# Side-chain replacements in a minibinder against a spore cortex-lytic protein

The binder covered a surface of strands and adjoining loops on the spore cortex-lytic protein of an Oscillospiraceae bacterium, where exposed leucines and a proline lay among polar and charged side chains. Every structure here was modelled, and every binding outcome was a prediction drawn from those models, not a measurement.

Target sequence, possibly one domain of the protein: MAEQGFITARVFSTDAQLPIEGANVTISQPSQNGTQLLASRLTDRNGNISPIAVDTPDRSESLQAGTPAPFTLVDITVDYPGYERILVENAQVFSGIVTQQNLVLIPLQERPQAWNLTEIFQVSAQNL

Starting minibinder, 83 residues: DDEERRELERMRRRFSQRMEEYQQLAEAFKKNGASEEDRKAFEKFLWRWFEFFKNRYSHLADDEGLEELFRQFEKFIKDFFGQ

The two are predicted to dock like this:
Amino acid sequence: MAEQGFITARVFSTDAQLPIEGANVTISQPSQNGTQLLASRLTDRNGNISPIAVDTPDRSESLQAGTPAPFTLVDITVDYPGYERILVENAQVFSGIVTQQNLVLIPLQERPQAWNLTEIFQVSAQNL
Amino acid sequence: DDEERRELERMRRRFSQRMEEYQQLAEAFKKNGASEEDRKAFEKFLWRWFEFFKNRYSHLADDEGLEELFRQFEKFIKDFFGQ
């Protein structure tokens, strides 16, 4: 019998403290065949993704005294055009628990040699 | 002009590196049997990233090398996702 925990994310920008719609959130973990992609989602208008189910060890594996609580590890990547990517390594997912990652993206700095102009990035999800 | 060429070289490298990363993620989707919903979300993100990059660096659009990379990326998205 497989048990599951859940992971989700909420993504904000530093420059406006507003949720980011359309950010790609990727959940992965190592496997026998290399890195296994569990899910990839876009954030909604509130910067959220739906919780992603992640298989966790059976609770029976922790019935012995002194045994650590079972969990599994996942990596989370958040990507959005014009912002630094975020990698959260080894996030713990416990059976029956929804774990939420609150992530704040930082705009990329540009130093093009042909540019000395101040330019404001406009993102497609902006409510203008 | 030498500074503009160096900037262009940096942009080509940055684009090429991201394209390779996204190609690797796409192959992982294929091997892992990702849901149609997940594949569509990733495709939508790739198009947004592509449009962002093109618009941000449109002043360099006359570079043949960068335009070839743009064509390769567009072809990759269309071929992988059946567009």

On binder helix 1, R18 and E21 formed salt bridges with target D79 and R85 respectively, although R18 also lay against the like-charged R85. Binder Y22 hydrogen-bonded to target D79, F29 rested on target L37 and S40, and N32 met target Q36. On helix 2, D38 paired with target R41, K44 touched target L42, and F45, W49 and F52 together covered target N24, D79, P81 and G82. Each design was built on, and compared with, the best so far, termed the incumbent.

## F45->M

F45->M was predicted to make the binder bind worse. The phenylalanine had lain against target N24 and D79, whereas the methionine design could not be placed reliably. A flexible chain may have been a poor substitute for a broad ring. The starting design remained the incumbent.

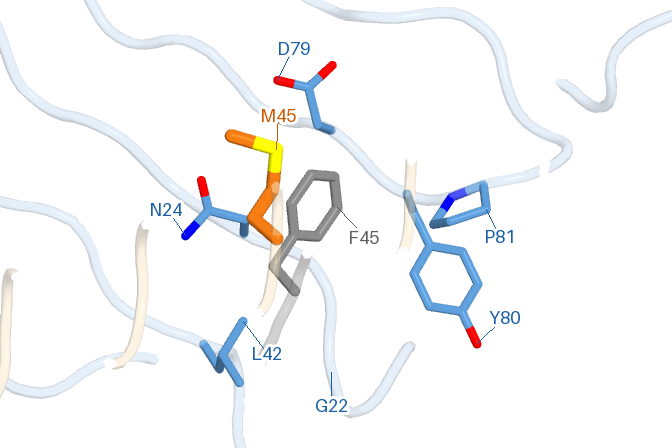
F45->M beside target N24, D79 and P81, with the old side chain gray, the new one orange and target residues blue. Throughout, dashed lines are the polar contacts of just the one model drawn; the discussion ignores those that don't recur across predictions.

## F29->I

Modelling placed F29->I about level with the incumbent, and it was not adopted. Isoleucine kept the contact with target L37 but lost S40. The binder shifted, bringing its R14, Q17 and R18 to the target loop at W115 and N116, which may have compensated.

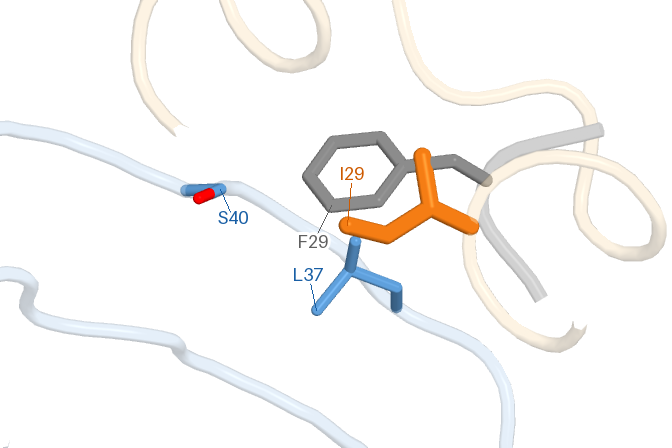
F29->I beside target L37 and S40.

## F45->S and R56->F

With F45->S and R56->F, predicted binding worsened greatly, and the pair was discarded. Serine removed the ring covering target N24 and D79, while phenylalanine replaced an arginine that had only grazed target W115. No dependable pose emerged, and the two effects could not be separated.

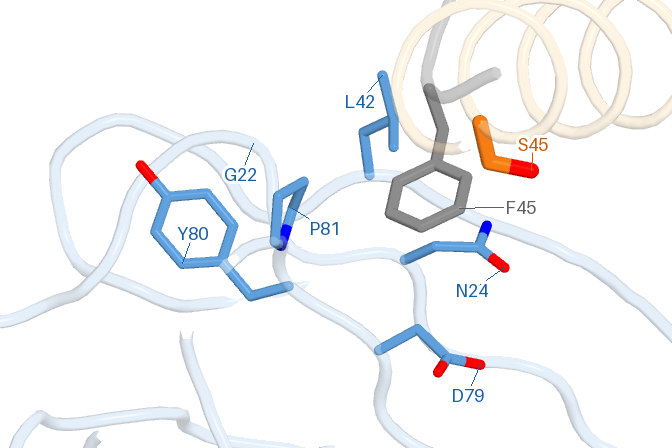
F45->S beside target N24, D79 and P81.

## F45->L

The F45->L replacement reduced predicted affinity and was dropped. Leucine still reached target N24 and D79, and in a shifted pose binder R48 gained contacts with target G22 and P81. Together with the methionine result, this suggested that hydrophobicity alone did not replace the ring's size and flatness.

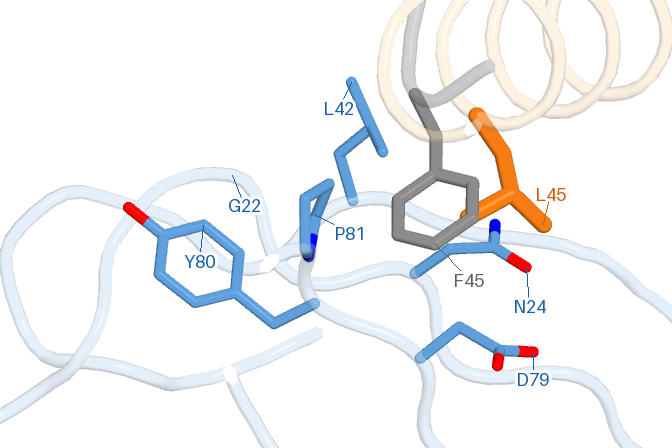
F45->L with target G22, N24, D79 and P81.

## E3->D

E3->D tended to leave computed binding alone and was not retained. Neither acidic residue made lasting contact from the start of helix 1. Binder M11 and R14 gained contacts with the target loop around P112 and W115, without evident benefit.

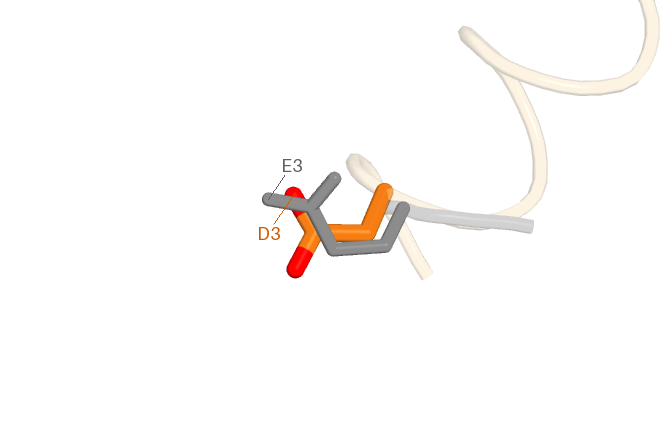
E3->D, with the old binder laid onto the new pose and no target residue near enough to draw.

## D38->S

D38->S made the binder bind better in the prediction, and this design became the incumbent. Aspartate had formed a salt bridge with target R41. Serine instead fitted against target A39 and S40, hydrogen-bonding to the S40 backbone and to R41. As the pose shifted, binder E37 took up the salt bridge and binder A41 also met the arginine. The small hydroxyl side chain probably let helix 2 sit more snugly on the strand.

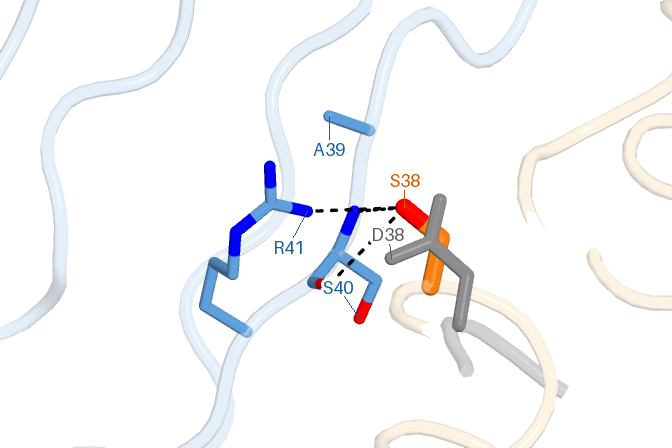
D38->S beside target A39, S40 and R41.

## A28->L and K44->E

The calculation placed A28->L with K44->E above the incumbent, and both were carried forward alongside S38. Alanine had scarcely reached target T35 and L37, whereas leucine settled against T35. Glutamate, like lysine, lay on target L42. Added packing, the charge reversal or both could have been responsible.

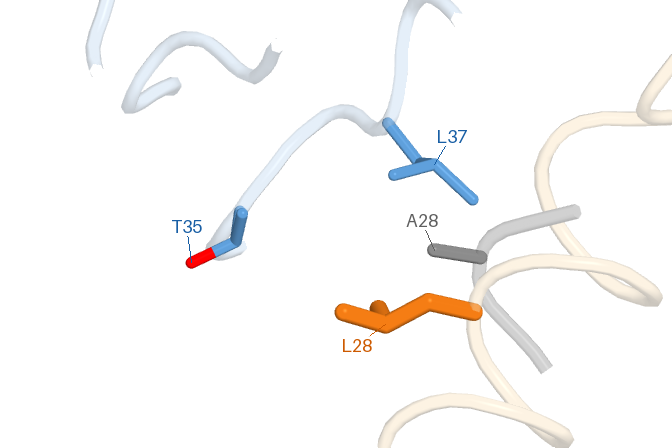
A28->L beside target T35 and L37.

## N32->Q

Predicted binding held with N32->Q, leaving the incumbent unchanged. Both amides touched target Q36 and hydrogen-bonded to the L37 backbone. Glutamine added a bond to the target T35 backbone but gave up packing against L37, perhaps an even exchange. Binder Y57 also reached target W115.

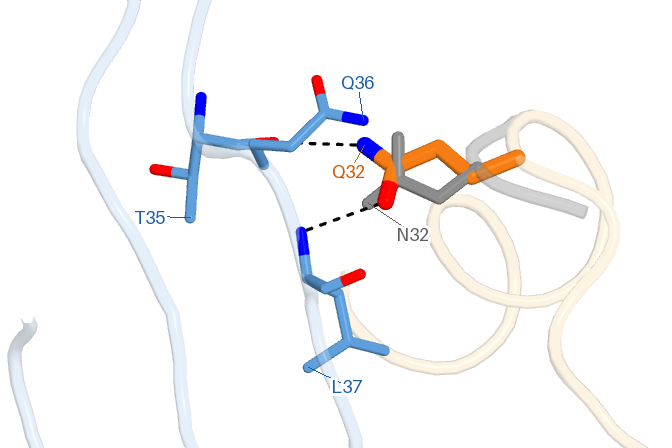
N32->Q beside target T35, Q36 and L37.

## F52->Y

The F52->Y replacement was roughly neutral for predicted affinity and was not kept. Either ring covered target P81 and G82, suggesting that the aromatic face supplied the contact and the hydroxyl added little.

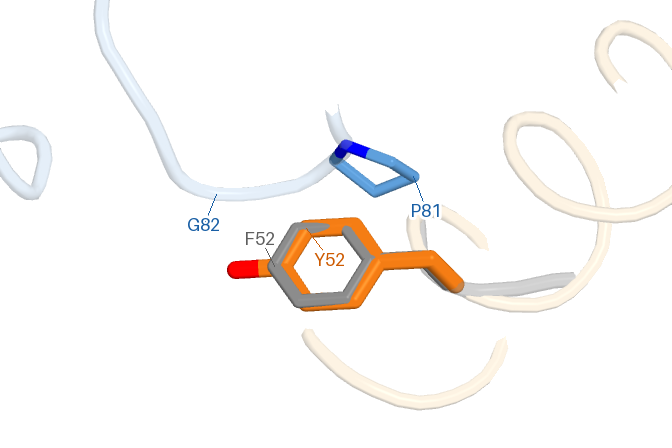
F52->Y beside target P81 and G82.

## F29->S and W49->F

Next came F29->S with W49->F, which greatly worsened modelled binding and was set aside. Serine only brushed target L37 and lost S40, while the smaller ring at binder position 49 hardly reached target P81. Both helices thus lost nonpolar packing, and either loss may have mattered.

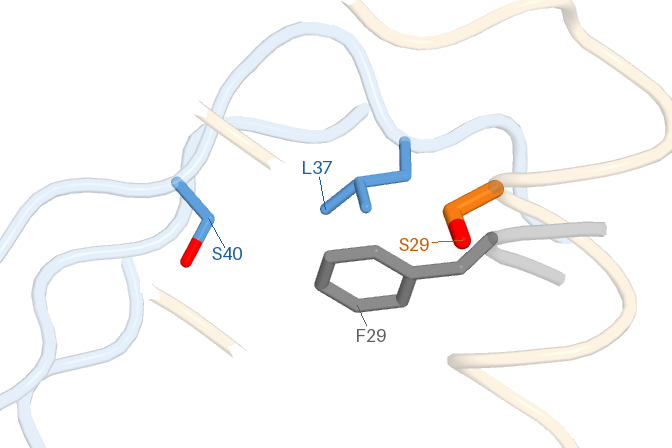
F29->S beside target L37 and S40.

## F29->Y and N32->F

F29->Y and N32->F together were predicted to make binding far worse, and neither was kept. Tyrosine retained target S40 but lost L37. Phenylalanine, lacking an amide, forfeited the hydrogen bond to the target L37 backbone and found no stable partner. Binder E37 also parted from target R41. The disruption could not be assigned to one replacement.

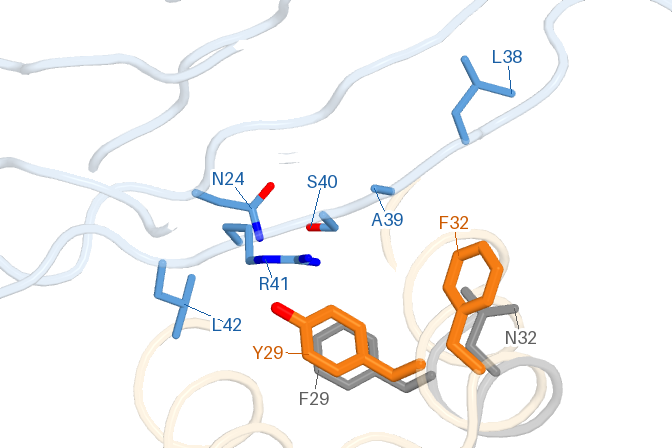
N32->F and F29->Y near target L38, A39 and S40, with the old binder laid onto the new pose.

## R56->Q

Computation put R56->Q about level with the incumbent, so arginine stayed. In the incumbent it made a salt bridge and a backbone hydrogen bond with target E110. Glutamine lost both, implying that these contacts contributed little overall.

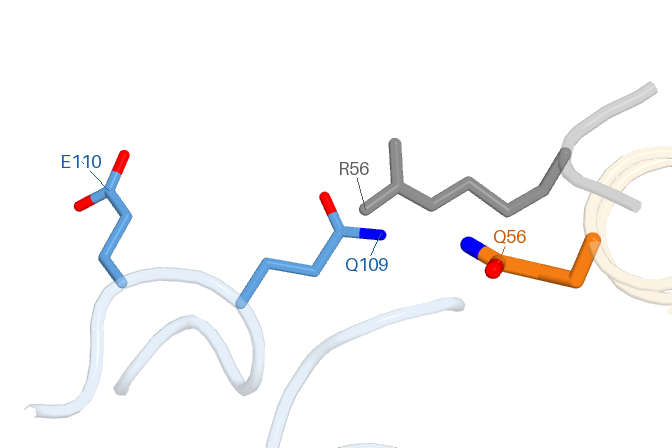
R56->Q beside target Q109 and E110.

## L28->F

With L28->F, expected binding worsened sharply, and leucine was retained. The ring kept the contact with target T35 and added G34, while binder Y57 gained target P112 and W115. These contacts did not explain the decline, although the ring may have been too bulky here.

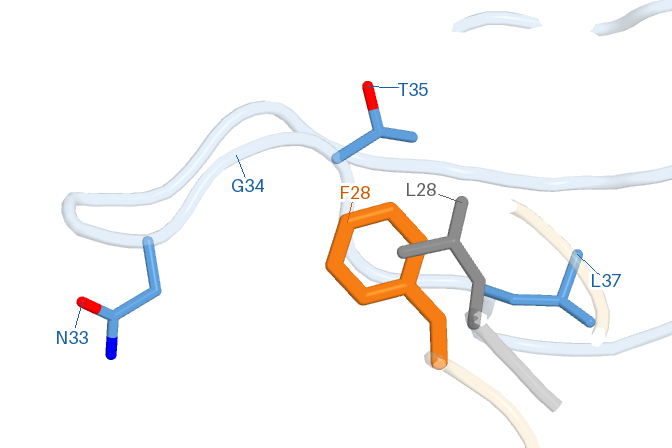
L28->F beside target N33, G34, T35 and L37.

## E37->A

The E37->A replacement had little effect on predicted affinity and was not adopted. Alanine lost the salt bridge with target R41 and only skimmed S40 and R41. The earlier gain from D38->S therefore probably did not depend on that bridge.

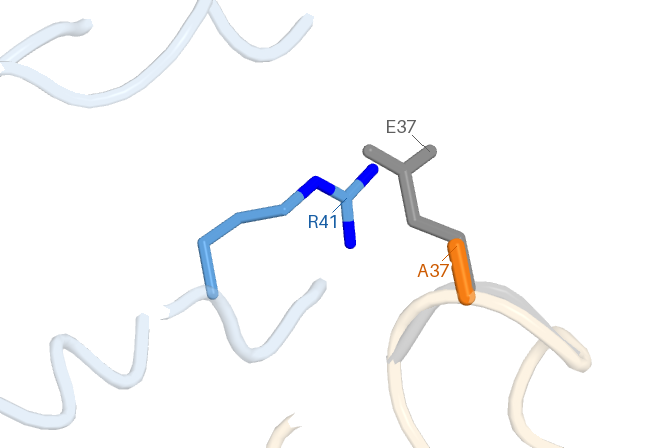
E37->A beside target R41.

## E7->G and F29->E

The pairing of E7->G and F29->E tended to worsen modelled binding and was dropped. Glycine removed marginal contacts with target P112, Q113 and A114. Glutamate hydrogen-bonded to the target S40 backbone but left L37, and in the shifted pose binder N32 lost its backbone bond. A charge plausibly suited the target leucine poorly, although this was not tested alone.

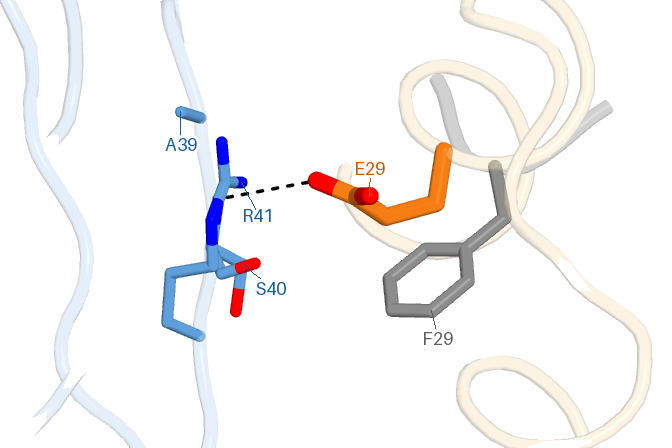
F29->E near target A39, S40 and R41, with the old binder laid onto the new pose.

## E21->M and S38->K

E21->M with S38->K made predicted binding far worse, and the incumbent stood. Methionine gave up the salt bridge with target R85. Lysine lost the serine's hydrogen bonds and brought a positive charge near target R41. The binder shifted, and its F29 left target L37. Either electrostatic change could have been costly.

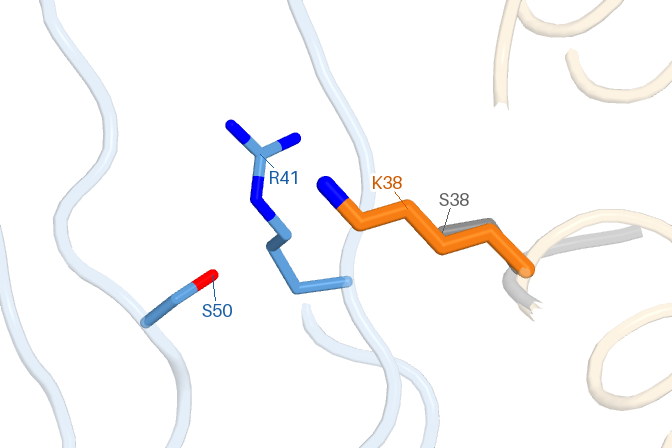
S38->K near target R41 and S50, with the old binder laid onto the new pose.

## The design carrying A28->L, D38->S and K44->E

The best design overall combined these three replacements. It had a confidently modelled interface and was predicted to bind far better than the start.

Final sequence: DDEERRELERMRRRFSQRMEEYQQLAELFKKNGASEESRKAFEEFLWRWFEFFKNRYSHLADDEGLEELFRQFEKFIKDFFGQ

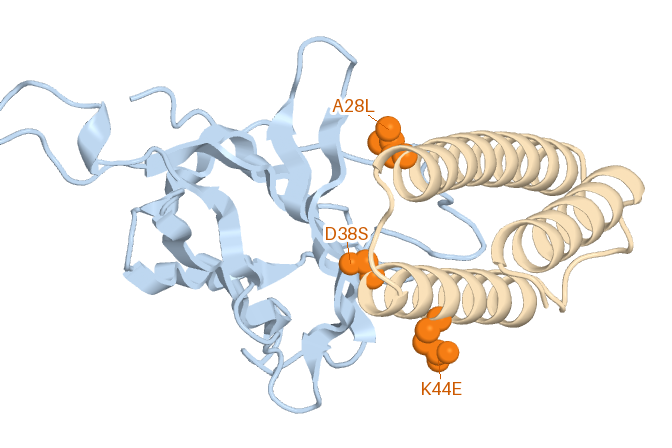
The final complex, with the target pale blue, the binder pale orange and side chains differing from the start as orange spheres.

On helix 2, the predictions favored a small hydrogen-bonding residue at binder position 38, against target S40 and R41, and phenylalanine at 45, over target N24, D79 and P81. Binder W49 and either phenylalanine or tyrosine at 52 completed the aromatic cover of target P81. Glutamate at binder position 44 was favored jointly with leucine at 28, whereas the salt bridges from binder E37 and R56 each appeared dispensable.

On helix 1, the favored designs had phenylalanine or isoleucine at 29, against target L37, and an amide at 32 to bond with the target backbone. They also retained binder R18, E21 and Y22 opposite target D79 and R85, although none of these was varied alone. The predictions argued against methionine or leucine at binder position 45 and phenylalanine at 28. Less certainly, because the evidence came from paired replacements, they disfavored polar or charged residues at 29, phenylalanine at 32, lysine at 38, a smaller ring at 49 and loss of the acid at 21.